User: The target is a DUF5615 domain-containing protein: MRFLVDECTGSKVARWLRDRGYEVFSVYDEARGISDDEVLEKALNENWILITNDKDFGDKVFREGSSHRGIVFLRLENERATNKINKLQLLLENYADRLPEQFVVVTENKVRFASP
The starting minibinder is: MTKREKLKEKLAEMFNANMGDENVSPESWEEFQKLRAKFGYKPVEEISMAEAERRARERRKKKQ

Predicted structure:
Amino acid sequence: MRFLVDECTGSKVARWLRDRGYEVFSVYDEARGISDDEVLEKALNENWILITNDKDFGDKVFREGSSHRGIVFLRLENERATNKINKLQLLLENYADRLPEQFVVVTENKVRFASP
Amino acid sequence: MTKREKLKEKLAEMFNANMGDENVSPESWEEFQKLRAKFGYKPVEEISMAEAERRARERRKKKQ
């Protein structure tokens, strides 16, 4: 699986994913400052699952109808990288095969899967 | 704005209000799911992190 890690999600998350053997593009490290539309377009065209904590991507998919290859939206009260990593670890250990093409919302205590 | 466009806007609002709120009321959640079904979407599946952790432990035990 290939992950595009949004700028606000951060480089520590991207590094952790690489250390686990995933192919990763880090917006913070490799394309700082690109727009949310450019992030979505890159993820679609190059077949990345997007990891983000930016609420605008829900609107782009469900209000505006934008296409994607899978989105993991982190809505966490504790925004430290270690908490993001802990949630992602649980998600990947149990539900990795359910991430492609899905809009997945991760909160502190729940995971929600929205498909088209 | 047409009736369908207003309903689509309402669905997007309900998506934002329900998907990120782990304490959403059962009534709000049910209304959200019904509106999604009206547009042909599948039900949103919800899994607790506690369940995810239990499954991870069970998978590790089976491998050992």
All structures and binding effects here are computed by a model, not measured.

The binder's Pro43 grazes target Phe113, and its Ala56 backbone hydrogen-bonds to target Asn94. Is a design with P43F and A56T expected to keep, gain or lose binding?

Model: It is likely to lose a great deal, so the starting design stays. The model cannot place it reliably, leaving no contacts to explain the loss.

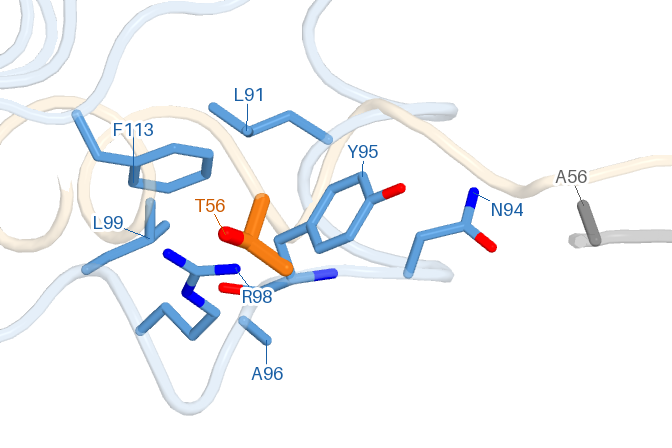
A56T overlaid on the earlier pose near target Asn94 and Tyr95, with the old side chain gray, the new one orange and target residues blue. Here and below, any dashes link polar atoms that lie close in one sampled model; only those that persist from model to model count as bonds in the text.

User: Glu9 forms a salt bridge with target Arg63, and Glu53 brushes target Leu90. Would E9D with E53Q make a poorer binder?

Model: No, it is predicted to be about as good, and is not adopted. Asp9 keeps the bridge but loses the packing against Arg63, while Gln53 rests on Leu90. A shorter acid seems sufficient at position 9.

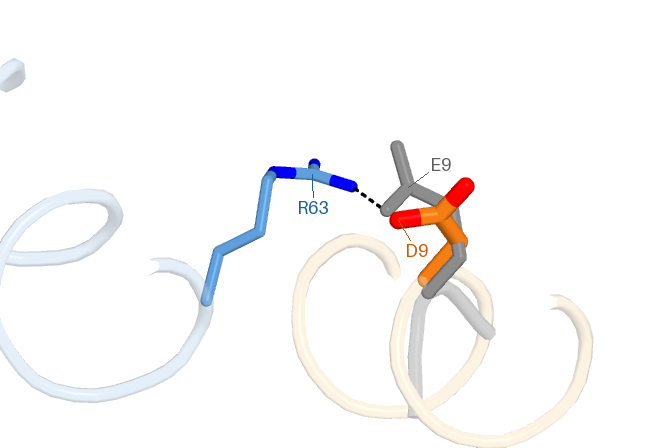
E9D beside target Arg63.

User: Are G20A and A52M bad news for binding? Gly20 lies loosely near target Arg75 and Val105, and Ala52's backbone bonds to target Asn94.

Model: The prediction is neutral, so neither is kept. Ala20 meets Arg75, and Met52 spreads over target Leu90, Leu91, Asn94, Tyr95 and Val111. Binder Ile47, Arg55 and Ala56 lose contacts, possibly offsetting that.

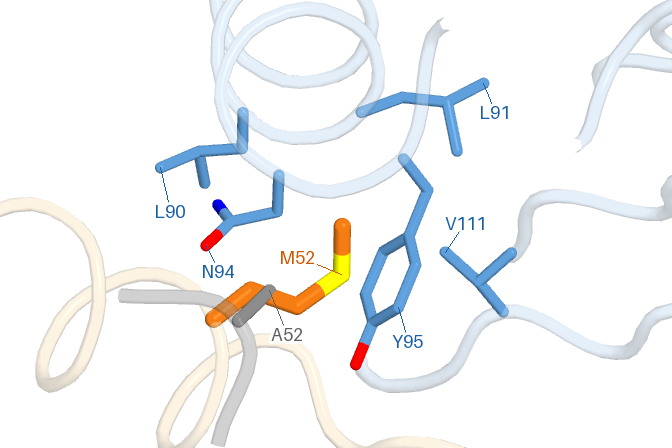
A52M among target Leu90, Leu91, Asn94, Tyr95 and Val111.

User: Do A52V and R59H tighten or loosen the modelled complex? Ala52 bonds to target Asn94, and Arg59 to the backbone of target Glu93 and Asn94.

Model: They tighten it, making this the best design so far. Val52 packs against target Leu90 and Tyr95, while His59 leans on Glu93. Compact valine plausibly suits that hydrophobic patch, though either substitution could be responsible.

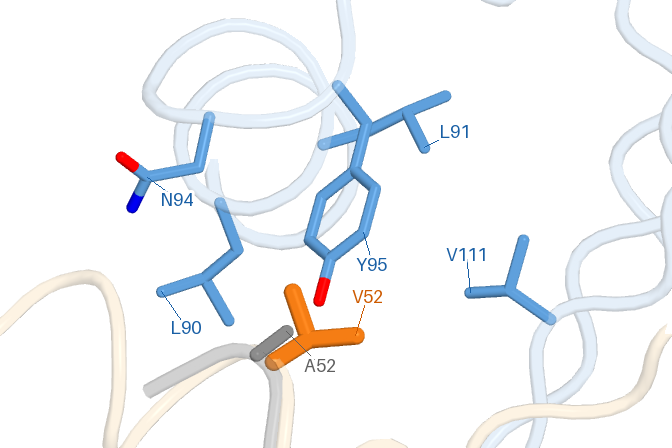
A52V near target Leu90 and Tyr95.

User: Glu22 hydrogen-bonds to target Thr107, Asn109 and Lys110, and Tyr41 rests on target Pro116. What is expected of E22Q with Y41F?

Model: Binding is likely to fall, so both are dropped. Phe41 keeps the proline contact, but Gln22 retains hydrogen bonds only to Asn109. This target loop may prefer a charged acceptor.

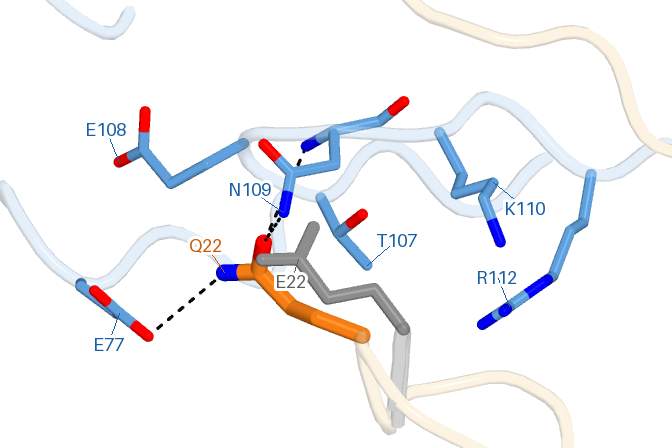
E22Q beside target Thr107, Glu108 and Asn109.

User: Suppose F15Q and E22Y are present. Phe15 packs against target Phe62, Phe103 and Ala114, and Glu22 holds that same loop. Is the binder poorer?

Model: Yes, it is predicted to be poorer and is set aside. Gln15 keeps only Phe62. Tyr22 leaves Asn109 and bonds to the target's Arg75 backbone. Losing either aromatic packing or loop bonds could explain it.

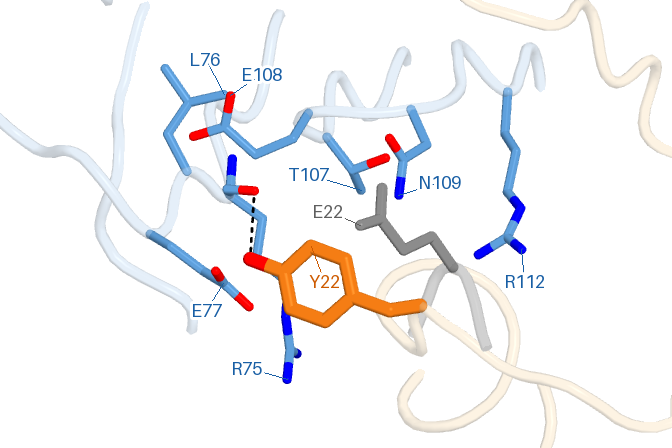
E22Y near target Arg75, Glu77 and Thr107.

User: Do M49H and V52L spell trouble? Met49 touches target Lys87, Asn109 and Val111, and Val52 sits on target Leu90 and Tyr95.

Model: Yes, predicted binding suffers, so neither stays. His49 adds hydrogen bonds to the target backbone but leaves Val111. Leu52 reaches Val111 but leaves Leu90, and binder Ile47 loses target Phe113. The new bonds may not repay the disturbed hydrophobic packing.

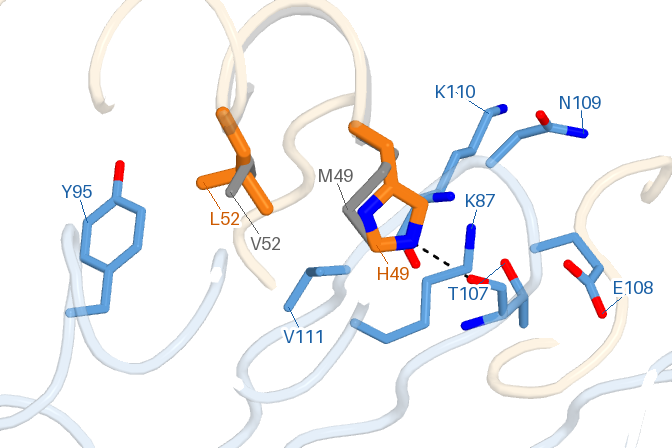
M49H and V52L near target Lys87, Tyr95, Asn109 and Val111.

User: Gly20 hardly engages the target, while Glu22 bonds to target Thr107, Asn109 and Lys110. Do G20Y and E22D tighten or loosen the modelled complex?

Model: They tighten it, and this becomes the best design so far. Tyr20 packs against target Lys55, Phe73, Arg75 and Val105. Asp22 keeps the loop bonds and adds a backbone bond to target Arg112. The ring probably fills space glycine leaves empty, though the credit cannot be divided.

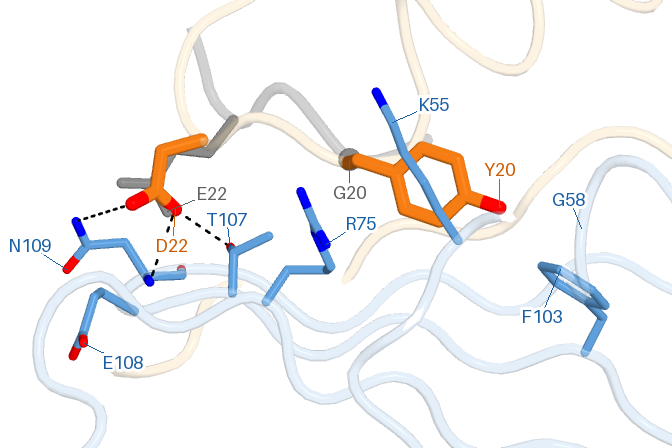
G20Y and E22D near target Lys55, Arg75, Thr107 and Asn109.

User: Asp22 holds that loop, and Val52 covers target Leu90 and Tyr95. Is reverting both, with D22E and V52A, expected to keep, gain or lose binding?

Model: It is likely to lose binding, so Asp22 and Val52 remain. Glu22 still bonds to the loop, but Ala52 offers only a backbone bond to target Asn94. The lost valine packing is a plausible cause.

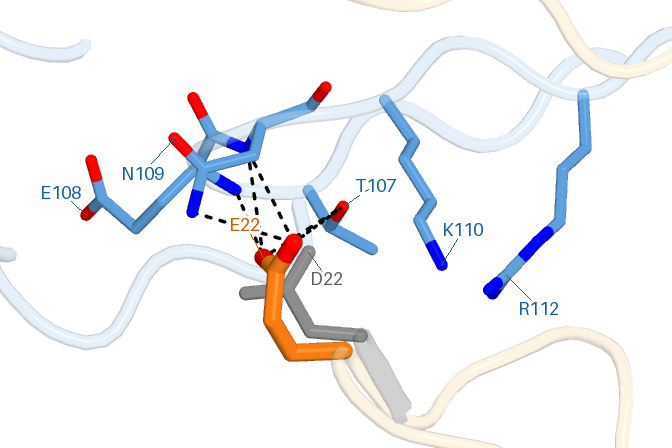
D22E beside target Thr107, Glu108, Asn109 and Lys110.

User: Glu46 forms salt bridges with target Lys110 and Arg112, and Ile47 packs on target Tyr95 and Phe113. Would E46Y with I47K weaken the binder?

Model: Yes, according to the model, and both are discarded. Tyr46 keeps the packing without the bridges. Lys47 keeps the backbone pairing with target Val111 but loses Phe113, perhaps because a charged side chain suits this aromatic patch poorly.

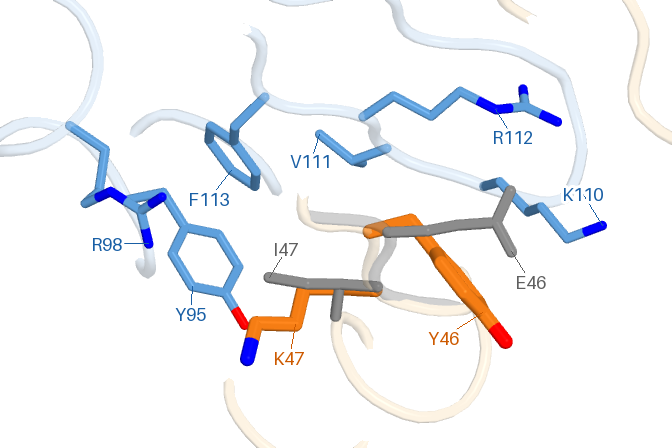
E46Y and I47K near target Tyr95, Lys110, Arg112 and Phe113.

User: Are E9Q and I47F bad news? Glu9 pairs with target Arg63, and Ile47 contacts target Tyr95 and Phe113.

Model: Yes, predicted binding drops, so neither is retained. Phe47 keeps isoleucine's partners, whereas Gln9 gives up the salt bridge. Since aspartate is tolerated there, the missing charge is a reasonable suspect, though Phe47's bulk may also matter.

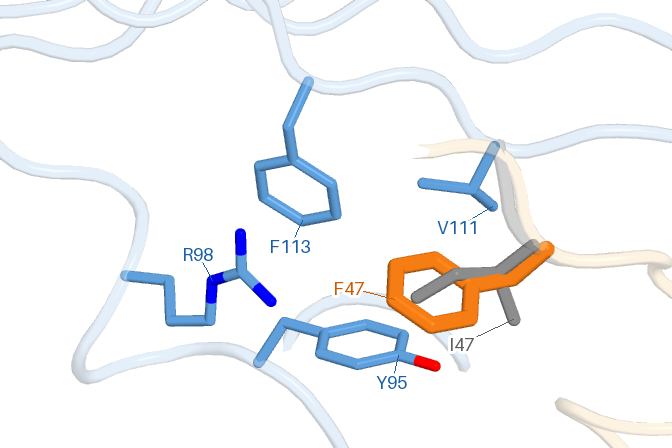
I47F near target Tyr95, Val111 and Phe113.

User: Glu46 bridges to target Lys110 and Arg112, and His59 now only skims target Glu93 and Asn94. Do E46N and H59Y tighten or loosen the modelled complex?

Model: Neither, and the best design so far stands. Asn46 hydrogen-bonds to Arg112, and Tyr59 lies against Glu93. The bridges appear dispensable unless Tyr59 compensates, which casts more suspicion on I47K in the earlier pair.

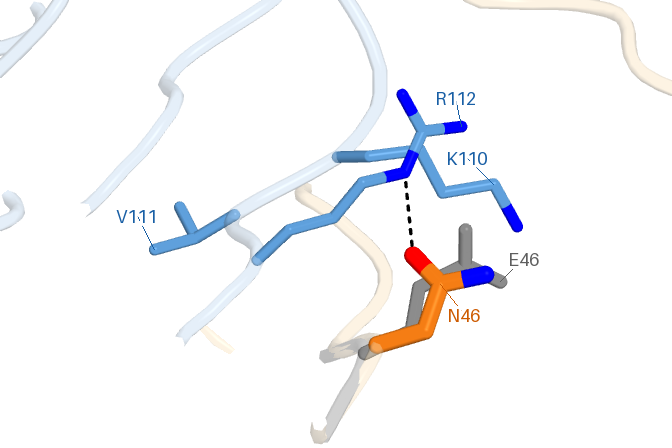
E46N beside target Lys110 and Arg112.

User: Glu51 has no lasting target contact, and Ala56 now just grazes target Leu90, Glu93 and Asn94. What is expected of E51H with A56T?

Model: Binding is likely to hold level, and the pair is not adopted. His51 brushes target Tyr95, while Thr56 packs on Leu90 and bonds to Asn94. Tolerating threonine here hints that P43F drives the first design's loss, although the backgrounds differ.

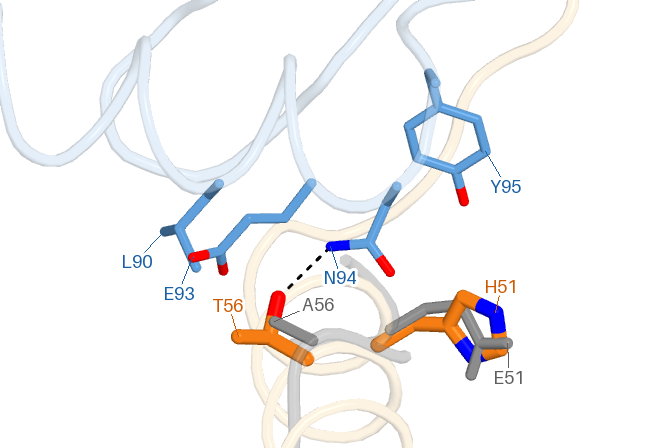
E51H and A56T near target Leu90, Asn94 and Tyr95.

User: Val44 rests on target Ala114, and Glu53 now on target Leu90. With V44N and E53R, is the binder poorer?

Model: Yes, it is predicted to be poorer, so both go. Asn44 trades its packing for a bond to the target's Phe113 backbone. Arg53 keeps Leu90 but approaches target Lys87, where like charges may repel. Binder Phe15 also loses target Phe103.

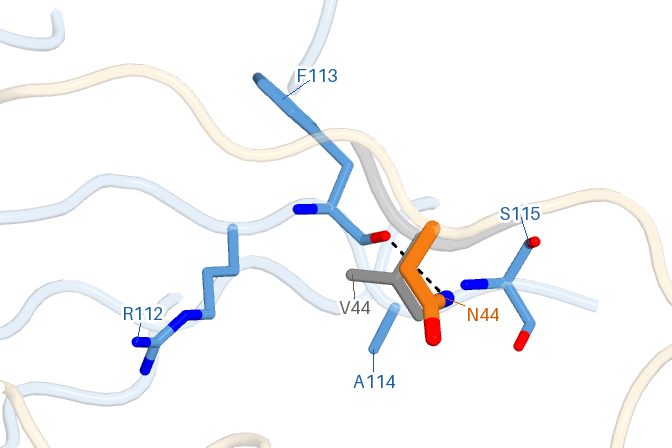
V44N near target Phe113 and Ala114.

User: Would Y20I and D21L hurt? Tyr20 contacts target Lys55, Phe73, Arg75 and Val105, and Asp21's backbone bonds to target Arg112.

Model: Yes, computed binding suffers, and neither carries forward. Leu21 preserves the backbone bond, but Ile20 reaches only Phe73 and Arg75. Isoleucine probably covers too little of this surface.

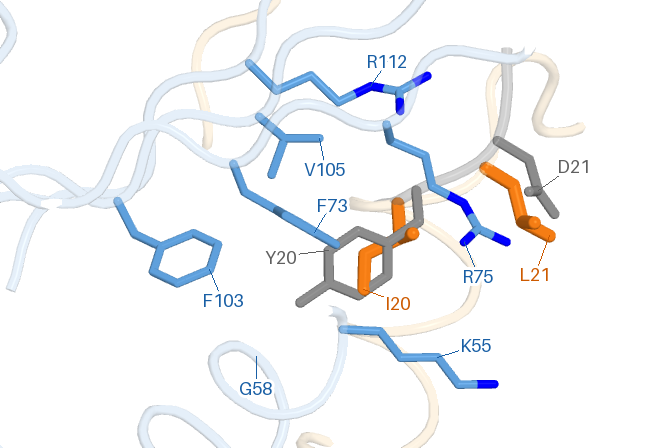
Y20I and D21L near target Phe73, Arg75, Val105 and Arg112.

User: Ala12 packs against target Arg63, and His59 skims target Glu93 and Asn94. Do A12I and H59R tighten or loosen the modelled complex?

Model: They tighten it, giving a new best design so far. Ile12 still rests on Arg63, and the restored Arg59 packs against Asn94. Isoleucine may cover more of the target arginine's hydrocarbon stem, but the contacts do not settle which substitution helps.

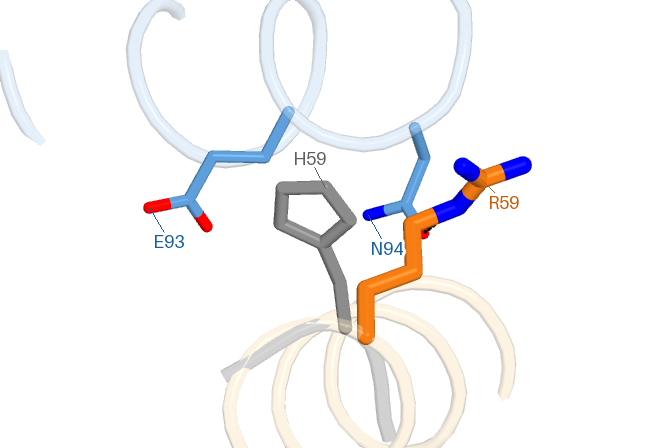
H59R beside target Glu93 and Asn94.

User: Tyr20 now also touches target Phe103, and Glu45 forms a salt bridge with target Arg98. Are Y20L and E45Q expected to keep, gain or lose binding?

Model: They are likely to lose binding and are not kept. Leu20 gains a backbone bond to target Arg75 but loses Lys55 and Phe103. Gln45 reduces the salt bridge to a hydrogen bond. Either loss could contribute.

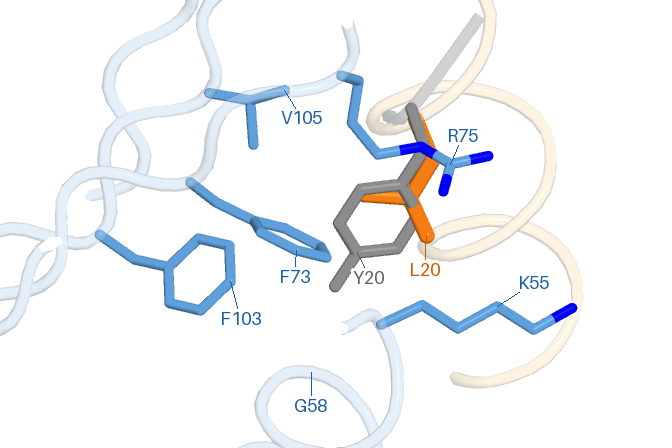
Y20L near target Lys55, Phe73, Arg75, Phe103 and Val105.

User: Which design is best overall, and what does this target want?

Model: The best carries A12I, G20Y, E22D and A52V, and is predicted to bind far better than the start, with a confidently modelled interface: MTKREKLKEKLIEMFNANMYDDNVSPESWEEFQKLRAKFGYKPVEEISMAEVERRARERRKKKQ

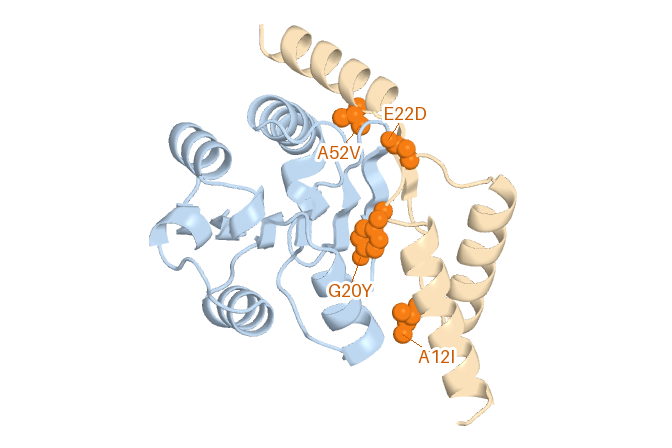
The final complex, with the target pale blue, the binder pale orange and side chains that differ from the start as orange spheres.

User: Which positions and side chains do the predictions favor?

Model: They favor a short binder strand whose backbone pairs with target Val111 and Phe113, flanked by well-fitted hydrophobic residues. These are Ile47 against target Tyr95 and Phe113, Met49 against Val111, and compact Val52 against Leu90 and Tyr95. Elsewhere they favor aromatic Phe15 on target Phe62 and Phe103, a broad Tyr20 ring across Lys55, Phe73, Arg75 and Val105, and Ile12 on Arg63.

Acids are favored at binder position 22 for the target's Thr107 to Asn109 loop, at 9 for Arg63, and at 45 for Arg98. Binder positions 46 and 59 look more permissive.

The predictions discourage neutralizing the three favored acids, shrinking Tyr20, making positions 15, 44, 47 or 49 polar, placing a positive charge near target Lys87, and replacing Pro43 with phenylalanine. Because the substitutions come in pairs, each single-position preference remains an inference.